# Mutating a nanobody against a DsrE family protein

The target is a DsrE family protein from Lactobacillaceae: METKILLHVDQLDRIGEMTSNLTNLLNYRANHPDDHLAVIVVLNGDAIMATLTPSFREQVATFLQAPDVAFHACHNSLNSHGINPNQLQSGVEVVEAGVVDLAIQQDRGFRYIKP

The starting nanobody, numbered sequentially rather than by an antibody scheme: QVQLVESGGGLVQPGGSLRLSCAASGSIYGLYRMGWYRQAPGKQRELVAHITSNGNTNYADSVKGRFTISRDNAKNTVYLQMNSLKPEDTAVYYCNEILFAGSNFNGQDARFADSWGQGTQVTVSS

Co-folded model of the target and the binder:
């Protein structure tokens, strides 16, 4: 079975739940090796401020060791918070508008979940 | 709804050069990670180069030092400069988005591609 998950995080206080959901999904995949998993995390709104924190950066580096996890940061949200895209850690991809990215990924079959 | 059109292939002698272009039309973000793949007859499609949204590049060992990937986000275009071409570079070349940062250049990222263009044929022959 192929499972496509789209995690939308737009609030800083939901980063912990995002982390919990990702950990649970990767544990599920490890326990079901015949299943294919793909997870895209989209960060916009105030959650974008987490991208510069040391703990977030360390956790993302760990999650990105998985070949089926991607992180997308909304460019408009970065601009609103004065964050230059080149400040983002390697592996976090910038998308022009987070809400448009969410629509496109749902058209690709990613199931929307807001932690 | 993004269409990708590859161009710039052709017949070239060993040691020659070609520059491939990948033009995106429709709604594209221009900041996604993009890659060039190739597929020789009877072989699996393989990722040979990719470029991140920030412009960082990576290459398969077989093309490192000879191929250069670049992008022009204002034109929604990705390029592959191929120098010192060898007969083993003969293939159809495709560009596509890379959703995941796999490190092994074995084409796993292609599983999640929405669609493929027609590609552009590169033939290296004397």
């Amino acid at each position: 079975m192929e499972t496509k998950i789209l995690l939308h995080v737009d609030q800083l206080d939901r980063i912990g739940e995002m982390t919990s959901n990702l950990t649970n999904l990767l544990n599920y995949r490890a326990n079901h090796p015949d299943d294919h998993l793909a997870v895209i995390v989209v960060l916009n709104g105030d959650a974008i401020m987490a991208t510069l924190t040391p703990s977030f950066r360390e956790q993302v580096a760990t999650f990105l060791q998985a070949p089926d996890v991607a992180f997308h940061a909304c460019h408009n949200s970065l601009n609103s918070h004065g964050i230059n895209p080149n400040q983002l850690q390697s592996g976090v991809e910038v998308v022009e508008a987070g809400v448009v990215d969410l629509a496109i990924q749902q058209d690709r079959g990613f199931r929307y979940i807001k932690p | 709804q993004v269409q990708l059109v590859e161009s710039g292939g052709g017949l070239v002698q060993p040691g020659g050069s070609l520059r491939l272009s990948c033009a995106a039309s429709g709604s594209i973000y221009g900041l996604y990670r993009m890659g060039w793949y190739r597929q020789a007859p009877g072989k699996q499609r393989e990722l040979v180069a990719h470029i991140t949204s920030n412009g960082n590049t990576n290459y398969a060992d077989s093309v490192k030092g000879r191929f250069t990937i670049s992008r022009d986000n204002a034109k929604n275009t990705v390029y592959l400069q191929m120098n010192s071409l060898k007969p083993e570079d003969t293939a159809v070349y495709y560009c596509n988005e890379i959703l995941f940062a796999g490190s092994n250049f074995n084409g796993q990222d292609a599983r999640f591609a929405d669609s493929w263009g027609q590609g552009t044929q590169v033939t290296v022959s004397s």

Nothing here is measured experimentally; both the structures and the effects on binding are computational predictions.

(1) The binder with E97A and D114L is predicted to be a far weaker hit than the starting design, which remains the incumbent, the best design so far. In the binder's CDR3 loop, Glu97 forms a salt bridge with target Arg108, while Asp114 only grazes that arginine. The mutations remove both negative charges, and the variant cannot be placed reliably on the target. The lost bridge is the likelier cause, but a double mutation cannot establish that.

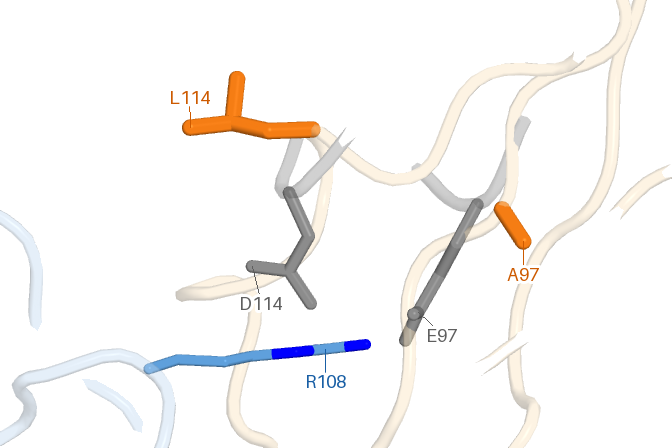
E97A and D114L near target Arg108, with the variant laid onto the earlier pose, old side chains in gray, new ones in orange and target residues in blue. The close-ups each come from a single predicted structure, whose polar contacts are dashed; the text goes by what most predictions agree on, which may be fewer bonds.

(2) With Y32E and R33S, the modelled interaction is undermined, so the incumbent stays. In CDR1, Tyr32 rests against target His72 and Val95 and hydrogen-bonds to Asp101, while binder Arg33 holds target Glu93 through packing, a salt bridge and a backbone hydrogen bond. The variant has no dependable binding mode. Adding an acid and removing a base plausibly suits this acidic patch poorly.

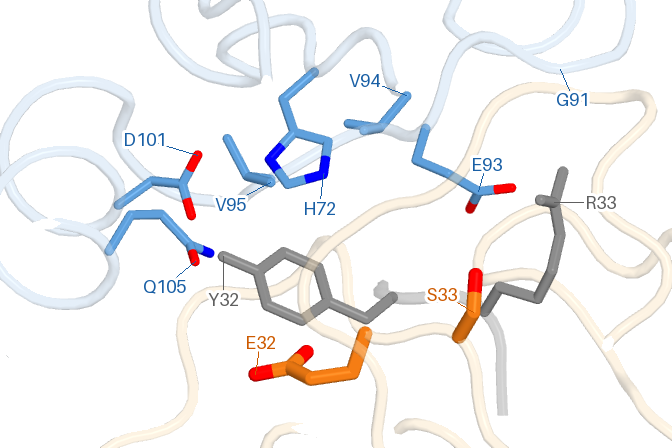
Y32E and R33S laid onto the earlier pose, near target His72, Glu93, Val95 and Asp101.

(3) The variant with S53R and E97W looks, in prediction, like a much worse binder than the incumbent and is dropped. Ser53, in CDR2, hydrogen-bonds to target Glu93 and the backbone of Val94. Arginine may be too long for that spot, and tryptophan at binder position 97 cannot form a salt bridge with target Arg108. No trustworthy complex emerges, and either mutation could be responsible.

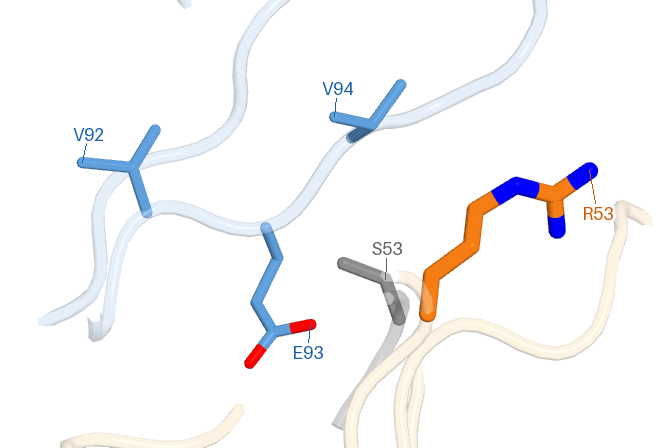
S53R beside target Val92, Glu93 and Val94.

(4) The binder with N104D and G107L is expected to bind the target more avidly than the incumbent, and replaces it. Neither CDR3 position makes a lasting target contact, before or after. Their neighbours gain some: binder Ser103 now meets target Leu64 and makes a backbone hydrogen bond to target Ser90, which binder Phe105 also leans on. The pair may favor a loop shape that presents these neighbours better.

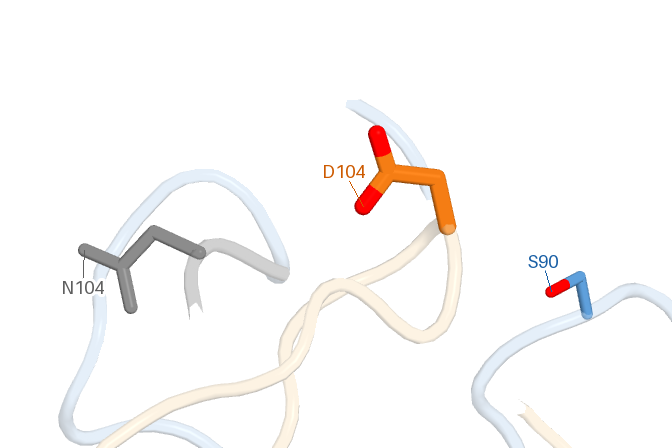
N104D near target Ser90, with the old binder laid onto the new pose.

(5) There is reason to expect that S53K makes binding weaker, and it is not kept. The incumbent's Ser53 hydrogen-bonds to target Glu93 and Val94, whereas the lysine variant finds no convincing placement. A positive charge beside a glutamate might sound attractive, but the site seems to prefer a short side chain that can bond to the nearby target backbone.

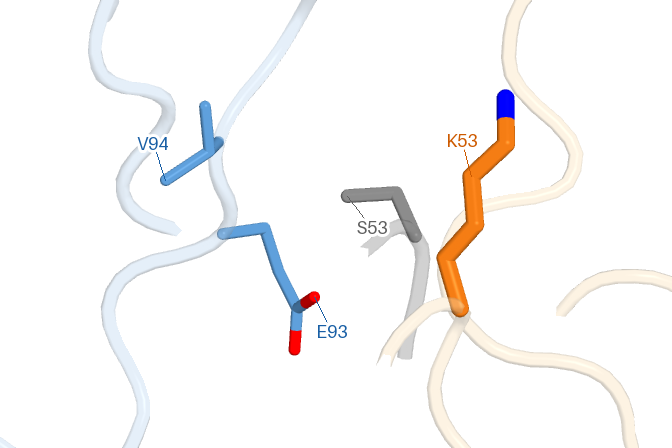
S53K beside target Glu93 and Val94.

(6) By prediction, I28Y and F100L leave the binder holding the target less tightly, and the incumbent stands. Position 28, in CDR1, has no persistent contact with either side chain. Phe100, in CDR3, covers a largely hydrophobic target patch of Ala38, Ile40, Asp68, Val69, Ala70 and Phe110; leucine no longer reaches Val69 or Ala70. The binder also shifts, and its Ser103 and Phe105 lose their contacts with target Leu64 and Ser90. A broad ring probably fills the patch better, though I28Y may contribute.

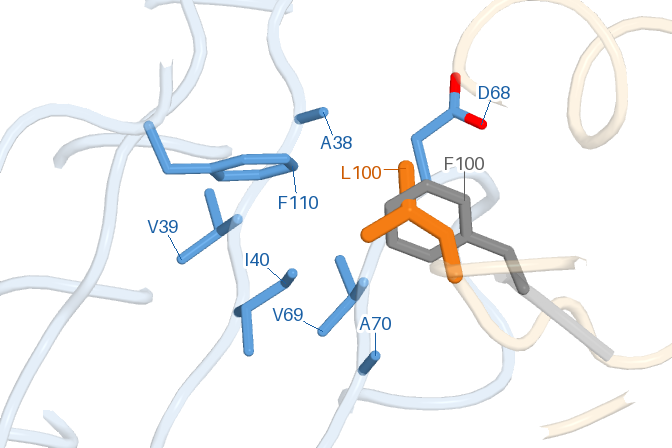
F100L among target Ala38, Ile40, Asp68, Val69, Ala70 and Phe110.

(7) The binder with N54Q is a stronger predicted hit and becomes the incumbent. Asn54, in CDR2, only brushes target Pro85 and Val94, whereas glutamine settles against Val94. Its extra methylene apparently supplies reach while preserving the neutral amide. The gain comes even though binder Phe105 loses contact with target Ser90.

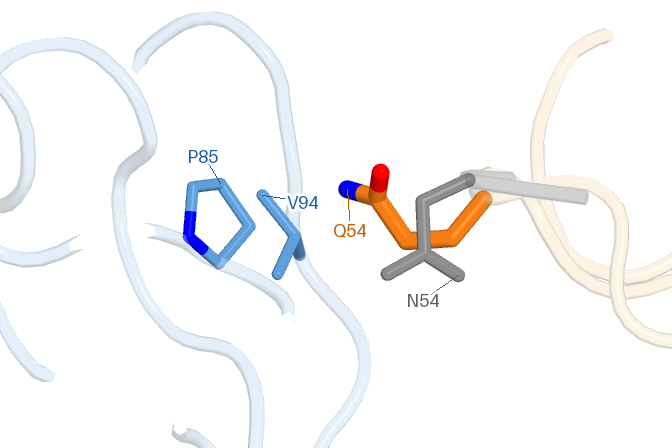
N54Q beside target Pro85 and Val94.

(8) Due to R33N, the computed interaction is severely undermined, so Arg33 is retained. This CDR1 arginine makes a salt bridge and a backbone hydrogen bond with target Glu93; with asparagine, the binder's placement becomes uncertain. Asparagine is polar but short and uncharged, which suggests that the position needs charge, length or both.

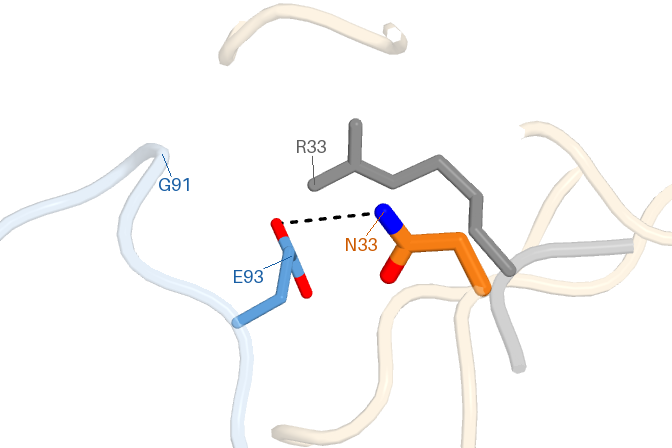
R33N near target Gly91 and Glu93.

(9) The variant with Q54R and F100H is modelled as a far worse binder than the incumbent and is set aside. Binder Gln54 lies against target Val94, and binder Phe100 against the patch around target Ile40, but the variant yields no reliable arrangement. Histidine's smaller, more polar ring may suit that patch badly, and arginine may crowd CDR2. The effects cannot be separated here.

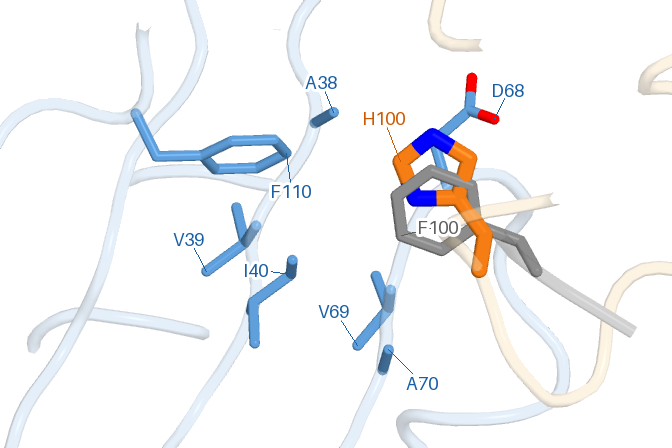
F100H among target Ala38, Ile40, Asp68, Val69, Ala70 and Phe110.

(10) The binder with Y29M and D114N should, by computation, bind more avidly than the incumbent, and both mutations carry forward. Tyr29 in CDR1 lies against target Ile104, and Asp114 in CDR3 skims target Lys4; neither replacement keeps a stable contact. The binder repositions, so that its Arg111 gains packing and a salt bridge with target Asp68, while its Arg33 loses the backbone hydrogen bond to target Glu93. The benefit may be indirect, since contacts at the mutated sites do not explain it.

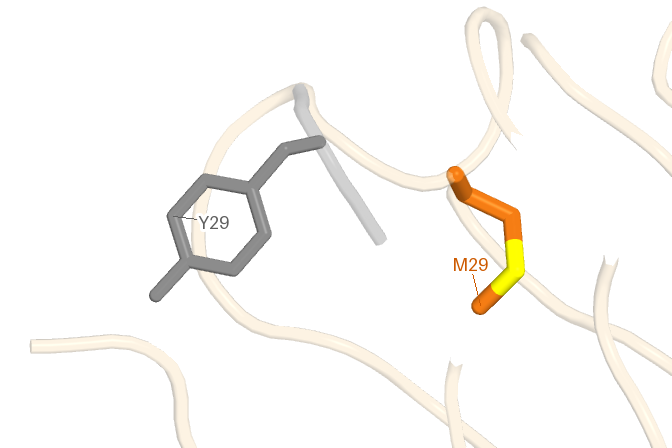
Y29M, with the old binder laid onto the new pose and no target residue close enough to draw.

(11) There is reason to expect that L99D and A113W make binding much weaker, and neither is adopted. Both CDR3 residues touch the target only lightly: Leu99 near Ile40, Ala70, Gln105, Arg108 and Phe110, and Ala113 near Arg108. The variant has no well-defined position on the target. A charge in partly hydrophobic surroundings could be costly, as could tryptophan's bulk, but such faint contacts leave the cause open.

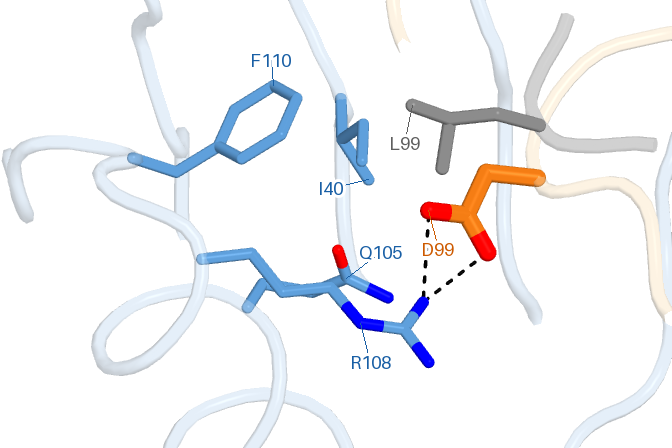
L99D near target Ile40, Gln105, Arg108 and Phe110.

(12) S103Y is predicted to leave the binder gripping the target more tightly, making this variant the incumbent. In CDR3, tyrosine keeps serine's contact with target Leu64 and its backbone hydrogen bond to Ser90. It adds packing against target Ala61 and Ser90 and a backbone-to-backbone hydrogen bond with Gly91, while binder Phe105 comes to rest on target Glu93. The ring probably covers surface that serine leaves bare and helps seat the loop.

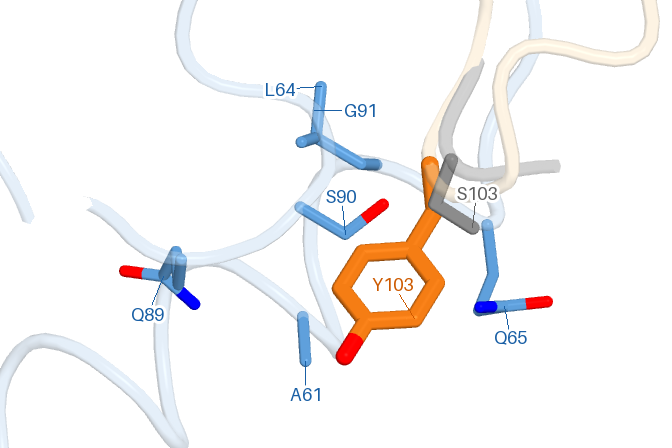
S103Y among target Ala61, Leu64, Ser90 and Gly91.

(13) The binder with E97L is a far weaker predicted hit, and the incumbent is unchanged. Leucine has roughly the bulk of Glu97 but cannot make its salt bridge from CDR3 to target Arg108, and no credible binding mode remains. Alanine and tryptophan come with other mutations in variants 1 and 3; this variant isolates the position and points to its charge.

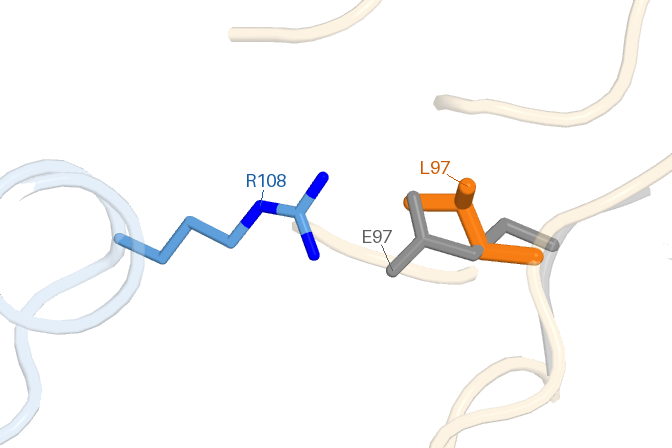
E97L beside target Arg108.

(14) Due to Y32E, the modelled interaction is badly undermined, so Tyr32 stays. In the incumbent, this CDR1 residue nestles against target Val95, Asp101 and Ile104 and hydrogen-bonds to Asp101 and Gln105. The glutamate variant cannot be positioned with confidence, presumably because it gives up the ring's packing and brings a like charge toward target Asp101.

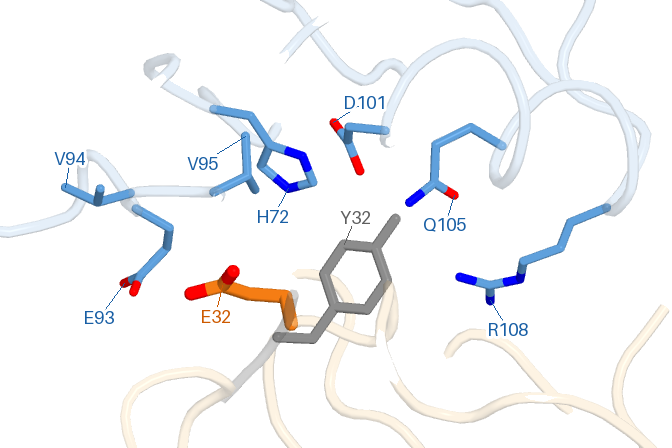
Y32E near target His72, Val95, Asp101 and Gln105.

(15) The variant with Y32R and S53K looks, computationally, like a much worse binder than the incumbent and is discarded. It replaces the same CDR1 tyrosine and the CDR2 serine that bonds to the backbone of target Val94, leaving no dependable complex. Positive charges near target acids do not seem to make up for lost fit. Since S53K is already unfavorable alone in variant 5, the share due to Y32R is unknown.

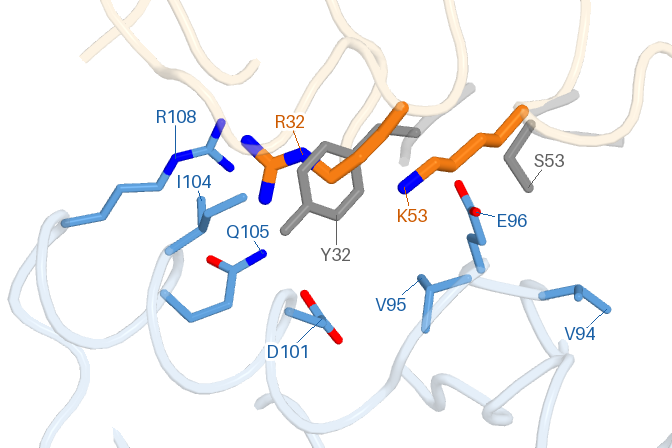
Y32R and S53K laid onto the earlier pose, near target Val94, Val95, Asp101, Ile104 and Gln105.

The best design overall is variant 12, which carries Y29M, N54Q, S103Y, N104D, G107L and D114N. Its interface is modelled with confidence, and it is predicted to bind far better than the starting design.

Its sequence: QVQLVESGGGLVQPGGSLRLSCAASGSIMGLYRMGWYRQAPGKQRELVAHITSQGNTNYADSVKGRFTISRDNAKNTVYLQMNSLKPEDTAVYYCNEILFAGYDFNLQDARFANSWGQGTQVTVSS

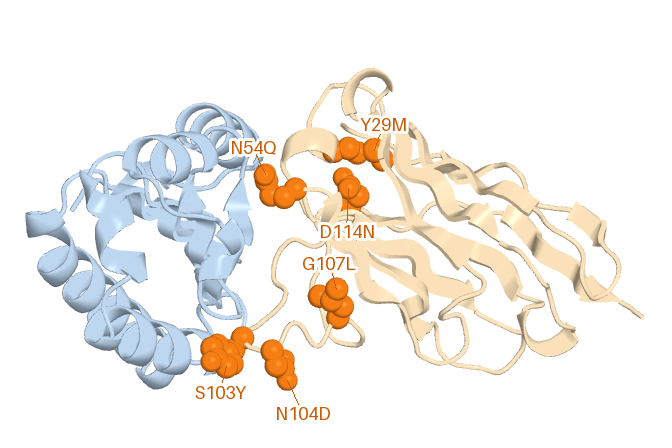
The whole final complex, with the target in pale blue, the binder in pale orange and side chains that differ from the start as orange spheres.

For this target, the predictions favor a binder that combines matched charges with aromatic packing. They favor an acid at binder position 97 facing target Arg108, and a long basic side chain at 33 facing target Glu93. Binder Arg111 also bridges to target Glu2 and Asp68, although no variant tests it. The preferred rings are tyrosine at 32, against target Val95, Asp101 and Ile104, and tyrosine at 103, against target Ala61, Leu64 and Ser90. Phenylalanine at 100 appears to suit the patch around target Ile40, on the evidence of double mutations only. In CDR2, a small hydrogen-bonding serine at 53 and a glutamine at 54 suit target Val94, with the glutamine also reaching target His75 in the final model. The pairs N104D with G107L and Y29M with D114N are favored without steady contacts of their own.

The predictions disfavor removing the binder's charge at 33 or 97, putting an acid at 32, or placing a long basic residue at 53. More tentatively, they argue against a smaller or more polar side chain at 100, and against combining an acid at 99 with a bulky residue at 113.